Client: My target is an Amycolatopsis transcriptional regulator with an XRE-family HTH domain.

Target sequence: MHEATPELGAALRAARKNAHWGVRELARRVGVHPAVISSWELGHRTPKPLDVAGILGALGVVGEQRQWILRMALTADLDRSLPGG

Starting antibody Fv, each chain numbered sequentially: VH: DVQLQESGPSLVKPSQTLSLTCSVTGDSSNILGWSWIRKFPGNRLEYMGYVYTDGKTNYNPSLKSRISITRDTSKNQYYLDLNSVTTEDTATYYCANFFLSYWGQGTLVTVSA VL: DIVLTQSPATLSVTPGNSVSLSCRASQSVGLFLHWYQQKSHESPRLLIKYASERASGIPSRFRGRGRGTRFRLSINSVETEDFGMYFCQQSRRTPFTFGGGTKLEIK

Modelled complex:
């Protein structure tokens, strides 16, 4: 069964849209192909915590929203790293 | 800082739709989404669902066929519609930001014939 | 759904004494466990986020600990203003859920 990260992806998309950025502009800023951004937002791939931190920095996300999104990213990364996963 | 205030009817008849408005004032520019929570008699809290600023929603499955959460960003307002209510829907309804660090004052809605 | 079980249901304490409240999750929520206080006729107030981090403006007598499925909220030297309901809430998986609450009352 595929591991899904729908809440992390949804939060990233909401952050991007709230900042009024397009997928292509964000992809250019963080140095990935636009399809990678889309895949992260849809939960098809799980971004690494550093990718998430970069996205949030580019979008100007601070405070409680940043903390929650980063903690989701860290949890998803740990789940991916654990034995039996 | 952000302030939230619920508004709507305090009495709704069974089978009708409960409709509430959350009005948001203050600096909400860094808030990504909004939630509705209700508290039943007896102090039980239920997270009803949320809407992101881009319109995407996530609803509690127990309410999925009856609940709608929508927004009007031009008015900085967020709405709850709960269809086909019964007396079991009597509760105090709260709006909050997604992370529940800002809460409205709450509004008691009684469902009674 | 992740069920959060709080105990005790009611906790009677004399002001000045310390108490500890328990929240147990039916499956791991990692650190995504938050604590709220609700006094009569008020909205809930966020006390502790992510198991142990005090929210802005929360006095240091409130302390949270735990990870996974077992969490505690401690209140050192309870003050009269602390009486009311305390709820835990998880944000690890939708639907987000609350515990049934612990009522803190004067002994």
């Amino acid at each position: 069964m595929h591991e899904a990260t729908p809440e992390l992806g949804a939060a990233l998309r909401a952050a991007r849209k709230n900042a009024h950025w397009g997928v292509r502009e964000l992809a250019r800023r963080v140095g990935v192909h636009p399809a990678v951004i889309s895949s992260w937002e849809l939960g098809h791939r799980t971004p690494k915590p550093l990718d998430v931190a970069g996205i949030l920095g580019a979008l100007g996300v601070v405070g409680e929203q940043r903390q929650w999104i980063l903690r989701m990213a860290l949890t998803a990364d740990l789940d991916r790293s654990l034995p039996g996963g | 800082d952000v302030q939230l205030q619920e508004s709507g009817p305090s009495l709704v008849k069974p089978s009708q739709t409960l409709s509430l408005t959350c009005s948001v004032t203050g600096d909400s520019s860094n808030i990504l989404g909004w939630s509705w929570i209700r508290k039943f008699p007896g102090n039980r809290l239920e997270y009803m669902g949320y809407v992101y600023t881009d319109g995407k929603t996530n609803y509690n499955p127990s309410l999925k066929s009856r609940i709608s959460i929508t927004r009007d960003t031009s008015k900085n307002q967020y709405y709850l519609d709960l269809n086909s209510v019964t007396t079991e829907d009597t509760a105090t309804y709260y709006c909050a930001n997604f992370f529940l660090s800002y809460w409205g004052q709450g509004t008691l809605v009684t469902v009674s014939a | 759904d992740i069920v959060l079980t709080q105990s005790p249901a009611t906790l009677s304490v004399t002001p000045g004494n310390s108490v500890s409240l328990s929240c147990r999750a039916s499956q791991s929520v990692g650190l995504f466990l938050h604590w709220y206080q609700q006094k009569s006729h008020e909205s809930p107030r966020l006390l502790i986020k992510y198991a142990s981090e005090r929210a802005s403006g929360i006095p240091s007598r409130f302390r949270g600990r735990g990870r996974g499925t077992r969490f505690r909220l401690s209140i050192n030297s309870v003050e009269t203003e602390d009486f009311g309901m305390y709820f835990c809430q998880q944000s690890r998986r939708t639907p987000f859920t609350f515990g049934g609450g612990t009522k803190l009352e004067i002994k």

Consultant: Every structure and binding change here is a computational prediction, not an observation.

Client: Heavy-chain Phe98 packs on target Trp68; light-chain Arg92 touches target Thr75 and salt-bridges Asp79. Is heavy-chain F98Y with light-chain R92N worth synthesizing for tighter binding?

Consultant: No, predicted binding is far worse, and no reliable pose emerges. The added hydroxyl or the lost charge could be responsible.

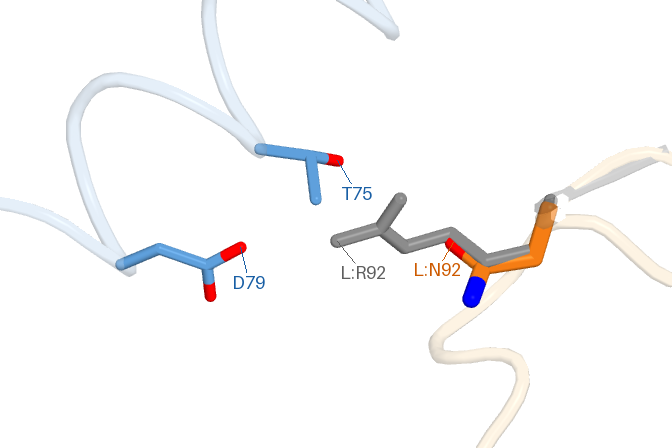
Light-chain R92N overlaid on the earlier pose near target Thr75 and Asp79, with old side chain gray, new orange and target blue. Only one of the repeated predictions is pictured each time, with dashes for its possible hydrogen bonds; the text follows the consensus of the predictions, so the two can differ.

Client: Heavy-chain Asn30 grazes target Gly60, Val61, Val62 and Gln65. How does N30F affect recognition?

Consultant: Predicted recognition suffers badly, with no convincing placement. A bulky ring probably fits poorly against this target loop.

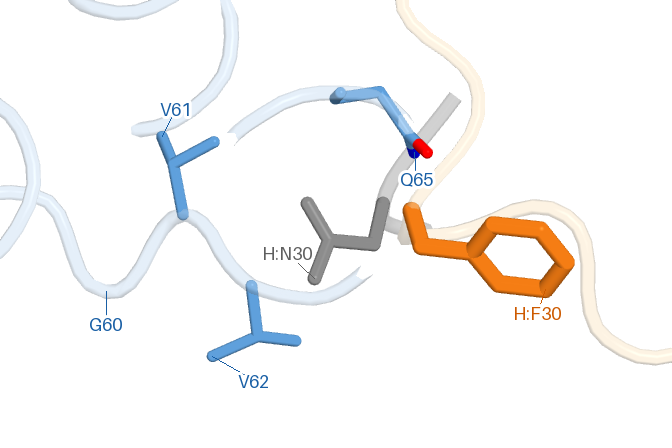
Heavy-chain N30F overlaid on the earlier pose near target Gly60, Val61, Val62 and Gln65.

Client: Light-chain framework Lys49 hydrogen-bonds to target Gln67. What does K49Y do to binding strength?

Consultant: Computed strength is about unchanged, so the incumbent stays. Tyrosine packs on target Trp68 and Arg71, but the pose shifts and heavy-chain Phe98 leaves Trp68. Gains and losses apparently cancel.

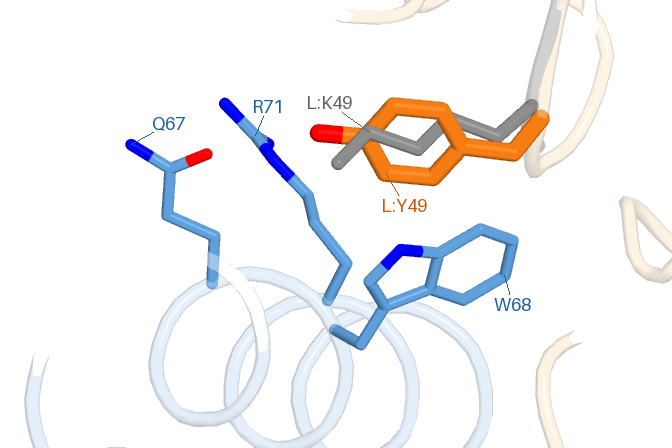
Light-chain K49Y near target Gln67, Trp68 and Arg71, with the old binder overlaid on the new pose.

Client: Heavy-chain Ile31 brushes target Gln65; light-chain Phe32 covers target Trp68, Arg71, Met72 and Thr75. Could heavy-chain I31K with light-chain F32N boost binding?

Consultant: No, predicted binding falls. In a shifted pose, the lysine skims target Asn18 and Gln65, and the asparagine hydrogen-bonds to Asp79, perhaps poor compensation for a whole ring's packing.

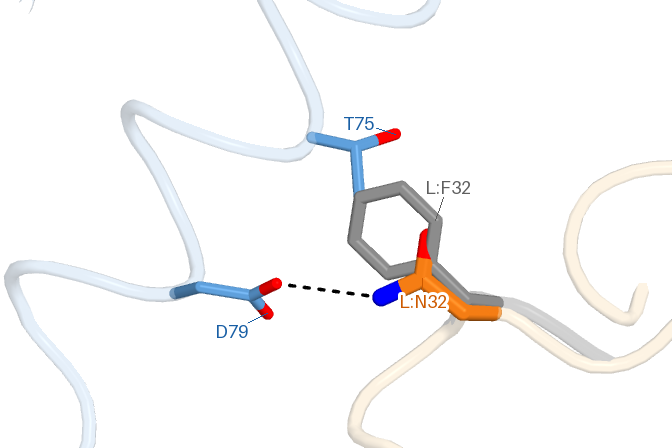
Light-chain F32N near target Thr75 and Asp79, with the old binder overlaid on the new pose.

Client: Heavy-chain Lys56 sits near target Arg13. Is K56Y a help, a hindrance or neither?

Consultant: A predicted help, and this mutant becomes the incumbent. Tyrosine packs on target Ala10, and removing the repulsion between two positive charges probably contributes.

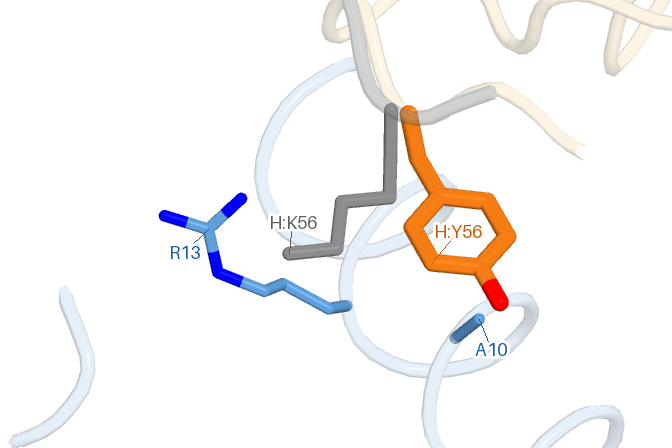
Heavy-chain K56Y near target Ala10 and Arg13.

Client: Heavy-chain Asn30 grazes target Val62 and Gln65; light-chain Tyr50 rests on target Gln67 and Arg71. What would you anticipate from heavy-chain N30K with light-chain Y50G?

Consultant: A steep predicted decline. The lysine makes a backbone hydrogen bond with target Gln65, but glycine holds nothing, and light-chain Lys49 and Glu53 release target Gln67. The missing ring may have supported its neighbours.

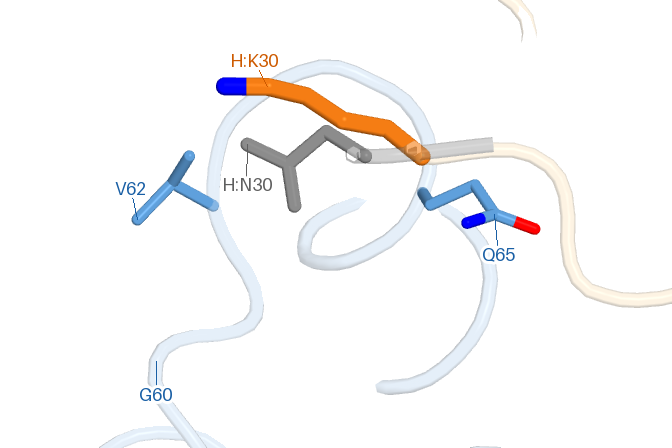
Heavy-chain N30K near target Gly60, Val62 and Gln65.

Client: Heavy-chain Ile31 brushes target Gln65, and light-chain Leu31 brushes target Arg71. Is heavy-chain I31E with light-chain L31S worth making?

Consultant: Yes, predicted binding improves, and both swaps join the incumbent. Serine hydrogen-bonds to target Arg71, plausibly suiting that charged group better than leucine. The glutamate lands near target Glu64, a like charge, so its contacts don't explain the gain.

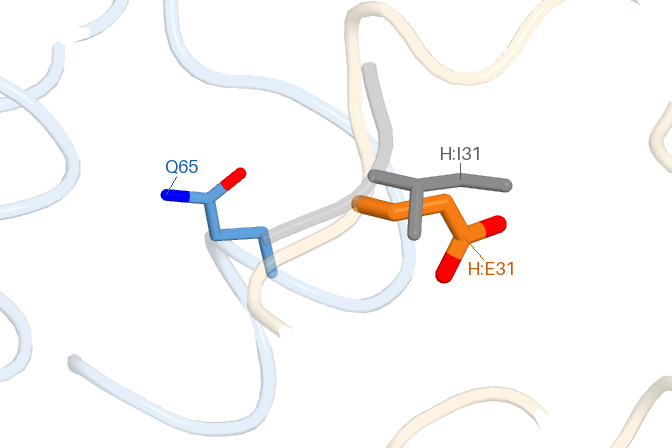
Heavy-chain I31E near target Gln65.

Client: Heavy-chain Phe98 packs on target Trp68; light-chain Glu53 hydrogen-bonds to target Gln67. How does heavy-chain F98V with light-chain E53T affect recognition?

Consultant: Modelled recognition suffers. Valine still reaches target Trp68, but threonine makes no lasting contact, and light-chain Lys49 also loses target Gln67. Both replacements may be too short.

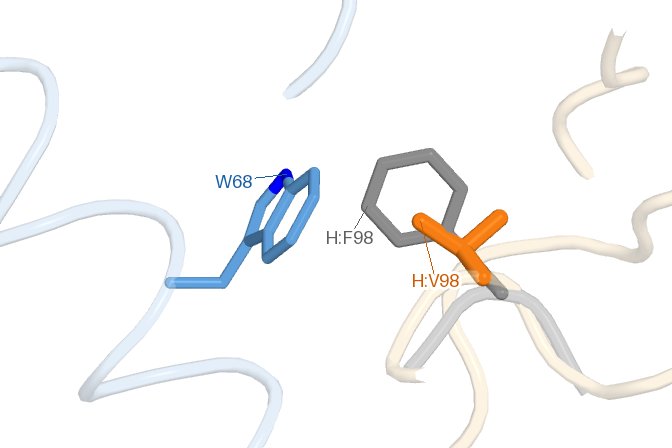
Heavy-chain F98V near target Trp68.

Client: Heavy-chain Tyr56 touches target Ala10; heavy-chain Phe99 lies against target Glu64, Gln65 and Trp68. What do Y56K and F99K together do to binding strength?

Consultant: Computed strength drops sharply, leaving no dependable pose. One swap undoes an earlier gain; the other probably puts a charge where ring packing is needed.

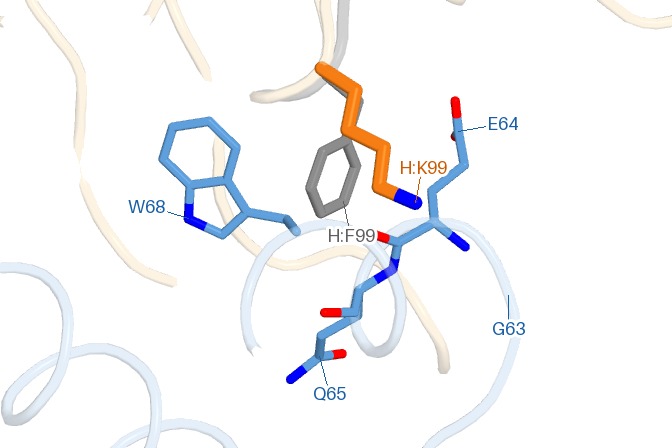
Heavy-chain F99K overlaid on the earlier pose near target Gly63, Glu64, Gln65 and Trp68.

Client: Heavy-chain Phe98 and light-chain Phe32 both touch target Trp68, the latter also Arg71 and Thr75. Could heavy-chain F98Y with light-chain F32Y boost binding?

Consultant: No, predicted binding is much poorer, without a credible pose. There may be no room for extra hydroxyls. F98Y recurs in this kind of result, but never appears alone.

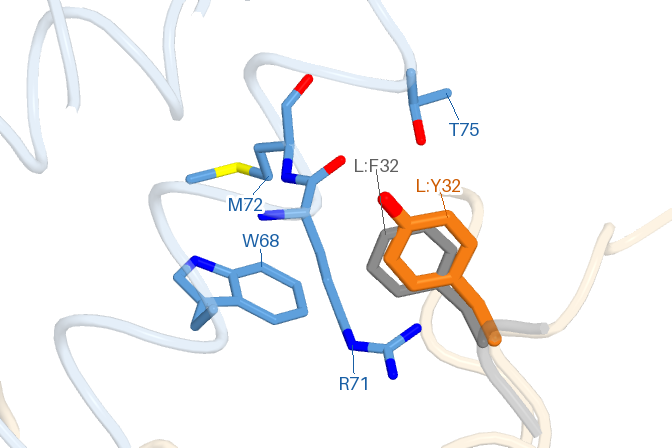
Light-chain F32Y overlaid on the earlier pose near target Trp68, Arg71, Met72 and Thr75.

Client: Light-chain Lys49 and Glu53 both hydrogen-bond to target Gln67. What is your verdict on K49H with E53L?

Consultant: A major predicted hindrance. The pose shifts, with histidine on target Trp68 and Arg71, and leucine on Arg71. That packing seemingly cannot replace both polar links.

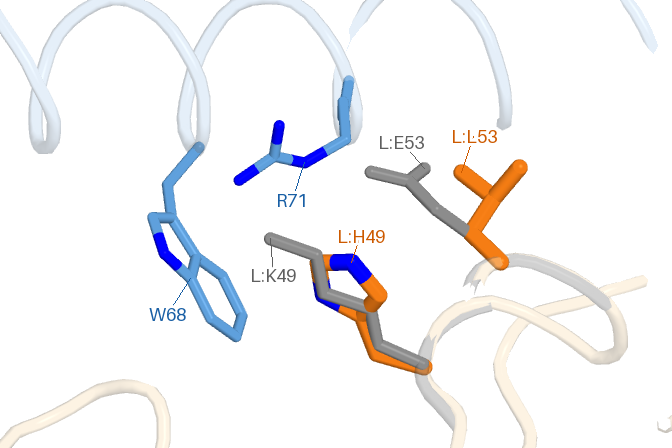
Light-chain K49H and E53L near target Trp68 and Arg71, with the old binder overlaid on the new pose.

Client: Heavy-chain Leu32 packs on target Ala11 and Gln65; light-chain Ser31 hydrogen-bonds to target Arg71. What would you expect from heavy-chain L32S with light-chain S31D?

Consultant: A predicted decline. Aspartate salt-bridges target Arg71, but the new serine only skims Gln65, and heavy-chain Ser101 loses target Glu64. Lost packing may outweigh the charge pair.

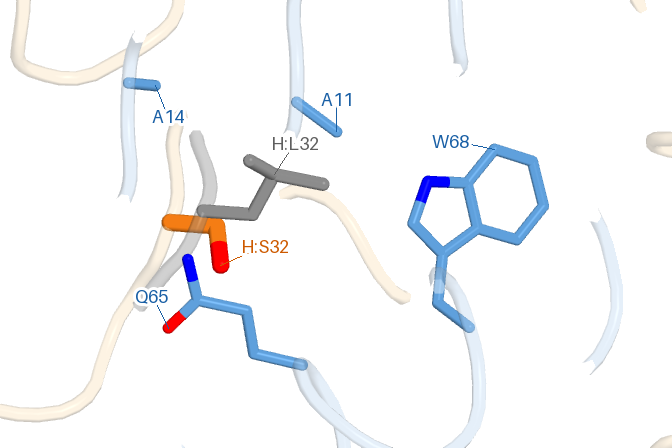
Heavy-chain L32S near target Ala11, Ala14, Gln65 and Trp68.

Client: Light-chain Lys49 hydrogen-bonds to target Gln67; light-chain Phe96 touches target Trp68. Is K49Y with F96L worth synthesizing?

Consultant: No, predicted binding is far weaker. Tyrosine again meets target Trp68 and Arg71 in a shifted pose, while leucine loses contact. K49Y alone is neutral in the starting design, so suspicion falls on the lost ring.

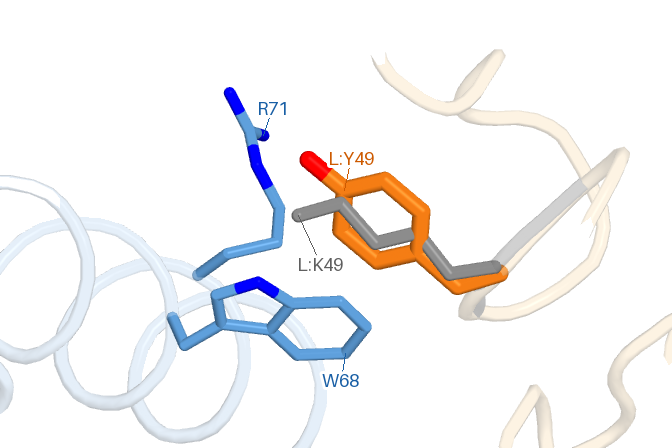
Light-chain K49Y near target Trp68 and Arg71, with the old binder overlaid on the new pose.

Client: Light-chain Phe32 covers target Trp68, Arg71 and Thr75; light-chain Ser91 also touches Trp68. How does F32I with S91E affect recognition?

Consultant: Predicted recognition suffers severely, and the pose is unresolved. Losing a flat ring and adding a charge could each disturb the packing around the tryptophan.

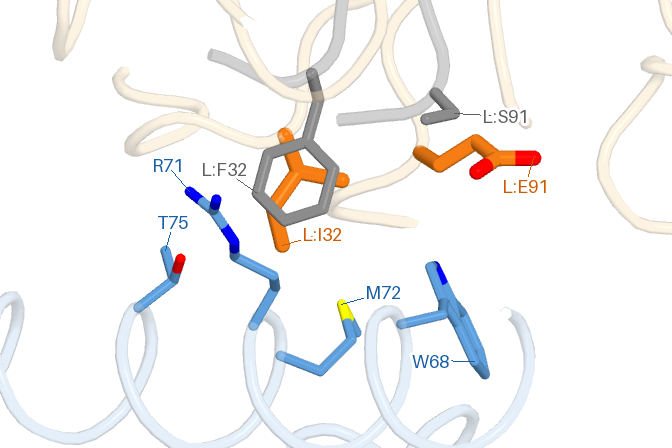
Light-chain F32I and S91E near target Trp68, Arg71, Met72 and Thr75.

Client: Heavy-chain Tyr50 grazes target Glu7; light-chain Gly30 has no steady contact. What does heavy-chain Y50N with light-chain G30S do to binding strength?

Consultant: Computed strength increases, making this mutant the incumbent. The asparagine holds nothing and the serine only brushes target Thr75, so the benefit looks indirect. Heavy-chain Asn97 gains a hydrogen bond to target Glu64, and light-chain Ser91 bonds to target Trp68, although light-chain Lys49 releases target Gln67.

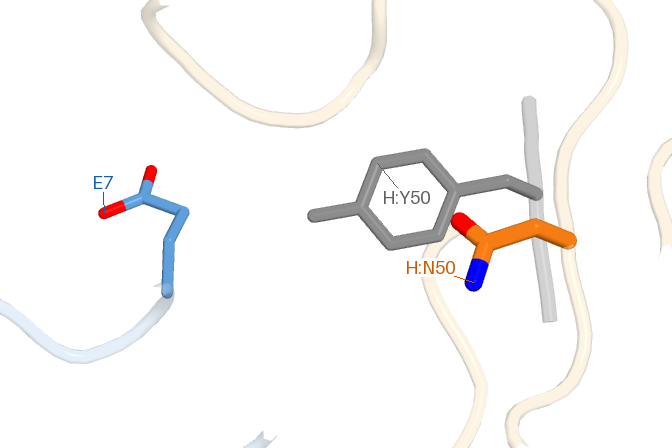
Heavy-chain Y50N near target Glu7.

Client: Heavy-chain Thr53 skims target Ala14 and Asn18; light-chain Arg92 touches target Thr75 and salt-bridges Asp79. Could heavy-chain T53I with light-chain R92Y boost binding?

Consultant: No, predicted binding falls. Isoleucine packs on target Ala14 and Asn18, and tyrosine on Met72 and Thr75. Losing the salt bridge, plus contacts from light-chain Ser91 and Phe96 to target Trp68, probably costs more.

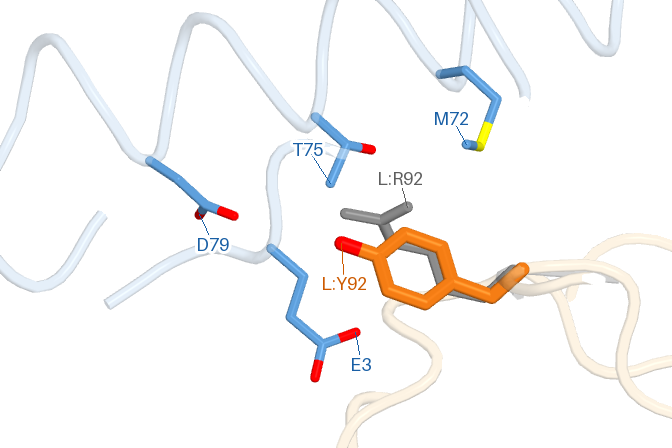
Light-chain R92Y near target Glu3, Met72, Thr75 and Asp79.

Client: Which design is best overall?

Consultant: The one carrying heavy-chain I31E, Y50N and K56Y with light-chain G30S and L31S. It is predicted to bind far better than the start, with a confidently modelled interface.

Final sequence: VH: DVQLQESGPSLVKPSQTLSLTCSVTGDSSNELGWSWIRKFPGNRLEYMGNVYTDGYTNYNPSLKSRISITRDTSKNQYYLDLNSVTTEDTATYYCANFFLSYWGQGTLVTVSA VL: DIVLTQSPATLSVTPGNSVSLSCRASQSVSSFLHWYQQKSHESPRLLIKYASERASGIPSRFRGRGRGTRFRLSINSVETEDFGMYFCQQSRRTPFTFGGGTKLEIK

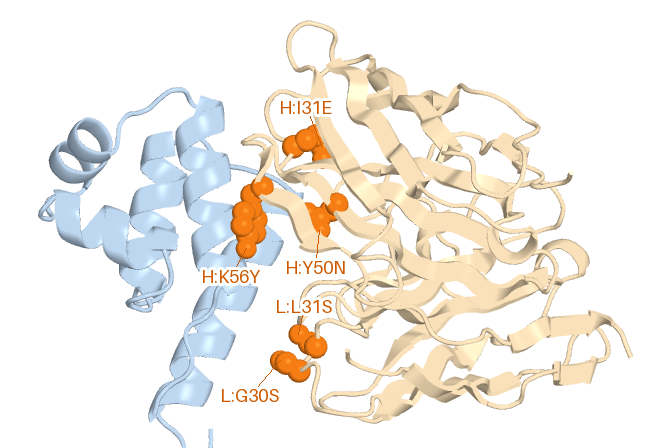
The whole final complex, with target pale blue, binder pale orange and changed side chains as orange spheres.

Client: What does this target want from a binder?

Consultant: The predictions favor aromatic rings around target Trp68: heavy-chain Phe98 and Phe99, and light-chain Phe32, Tyr50 and Phe96. Heavy-chain Leu32 adds hydrophobic packing, while heavy-chain Tyr52 and Tyr56 cover the alanine-rich helix around target Ala10.

Nearby, they favor polar partners: light-chain Ser31 and Glu53 for target Arg71, Glu53 also for target Gln67, light-chain Arg92 for target Asp79, and heavy-chain Asn97 and Ser101 for target Glu64.

They disfavor a bulky ring at heavy-chain position 30 and lysine beside target Arg13. Shrinking, charging or hydroxylating the rings around target Trp68 also looks costly, though that evidence comes from paired swaps, where individual blame stays uncertain.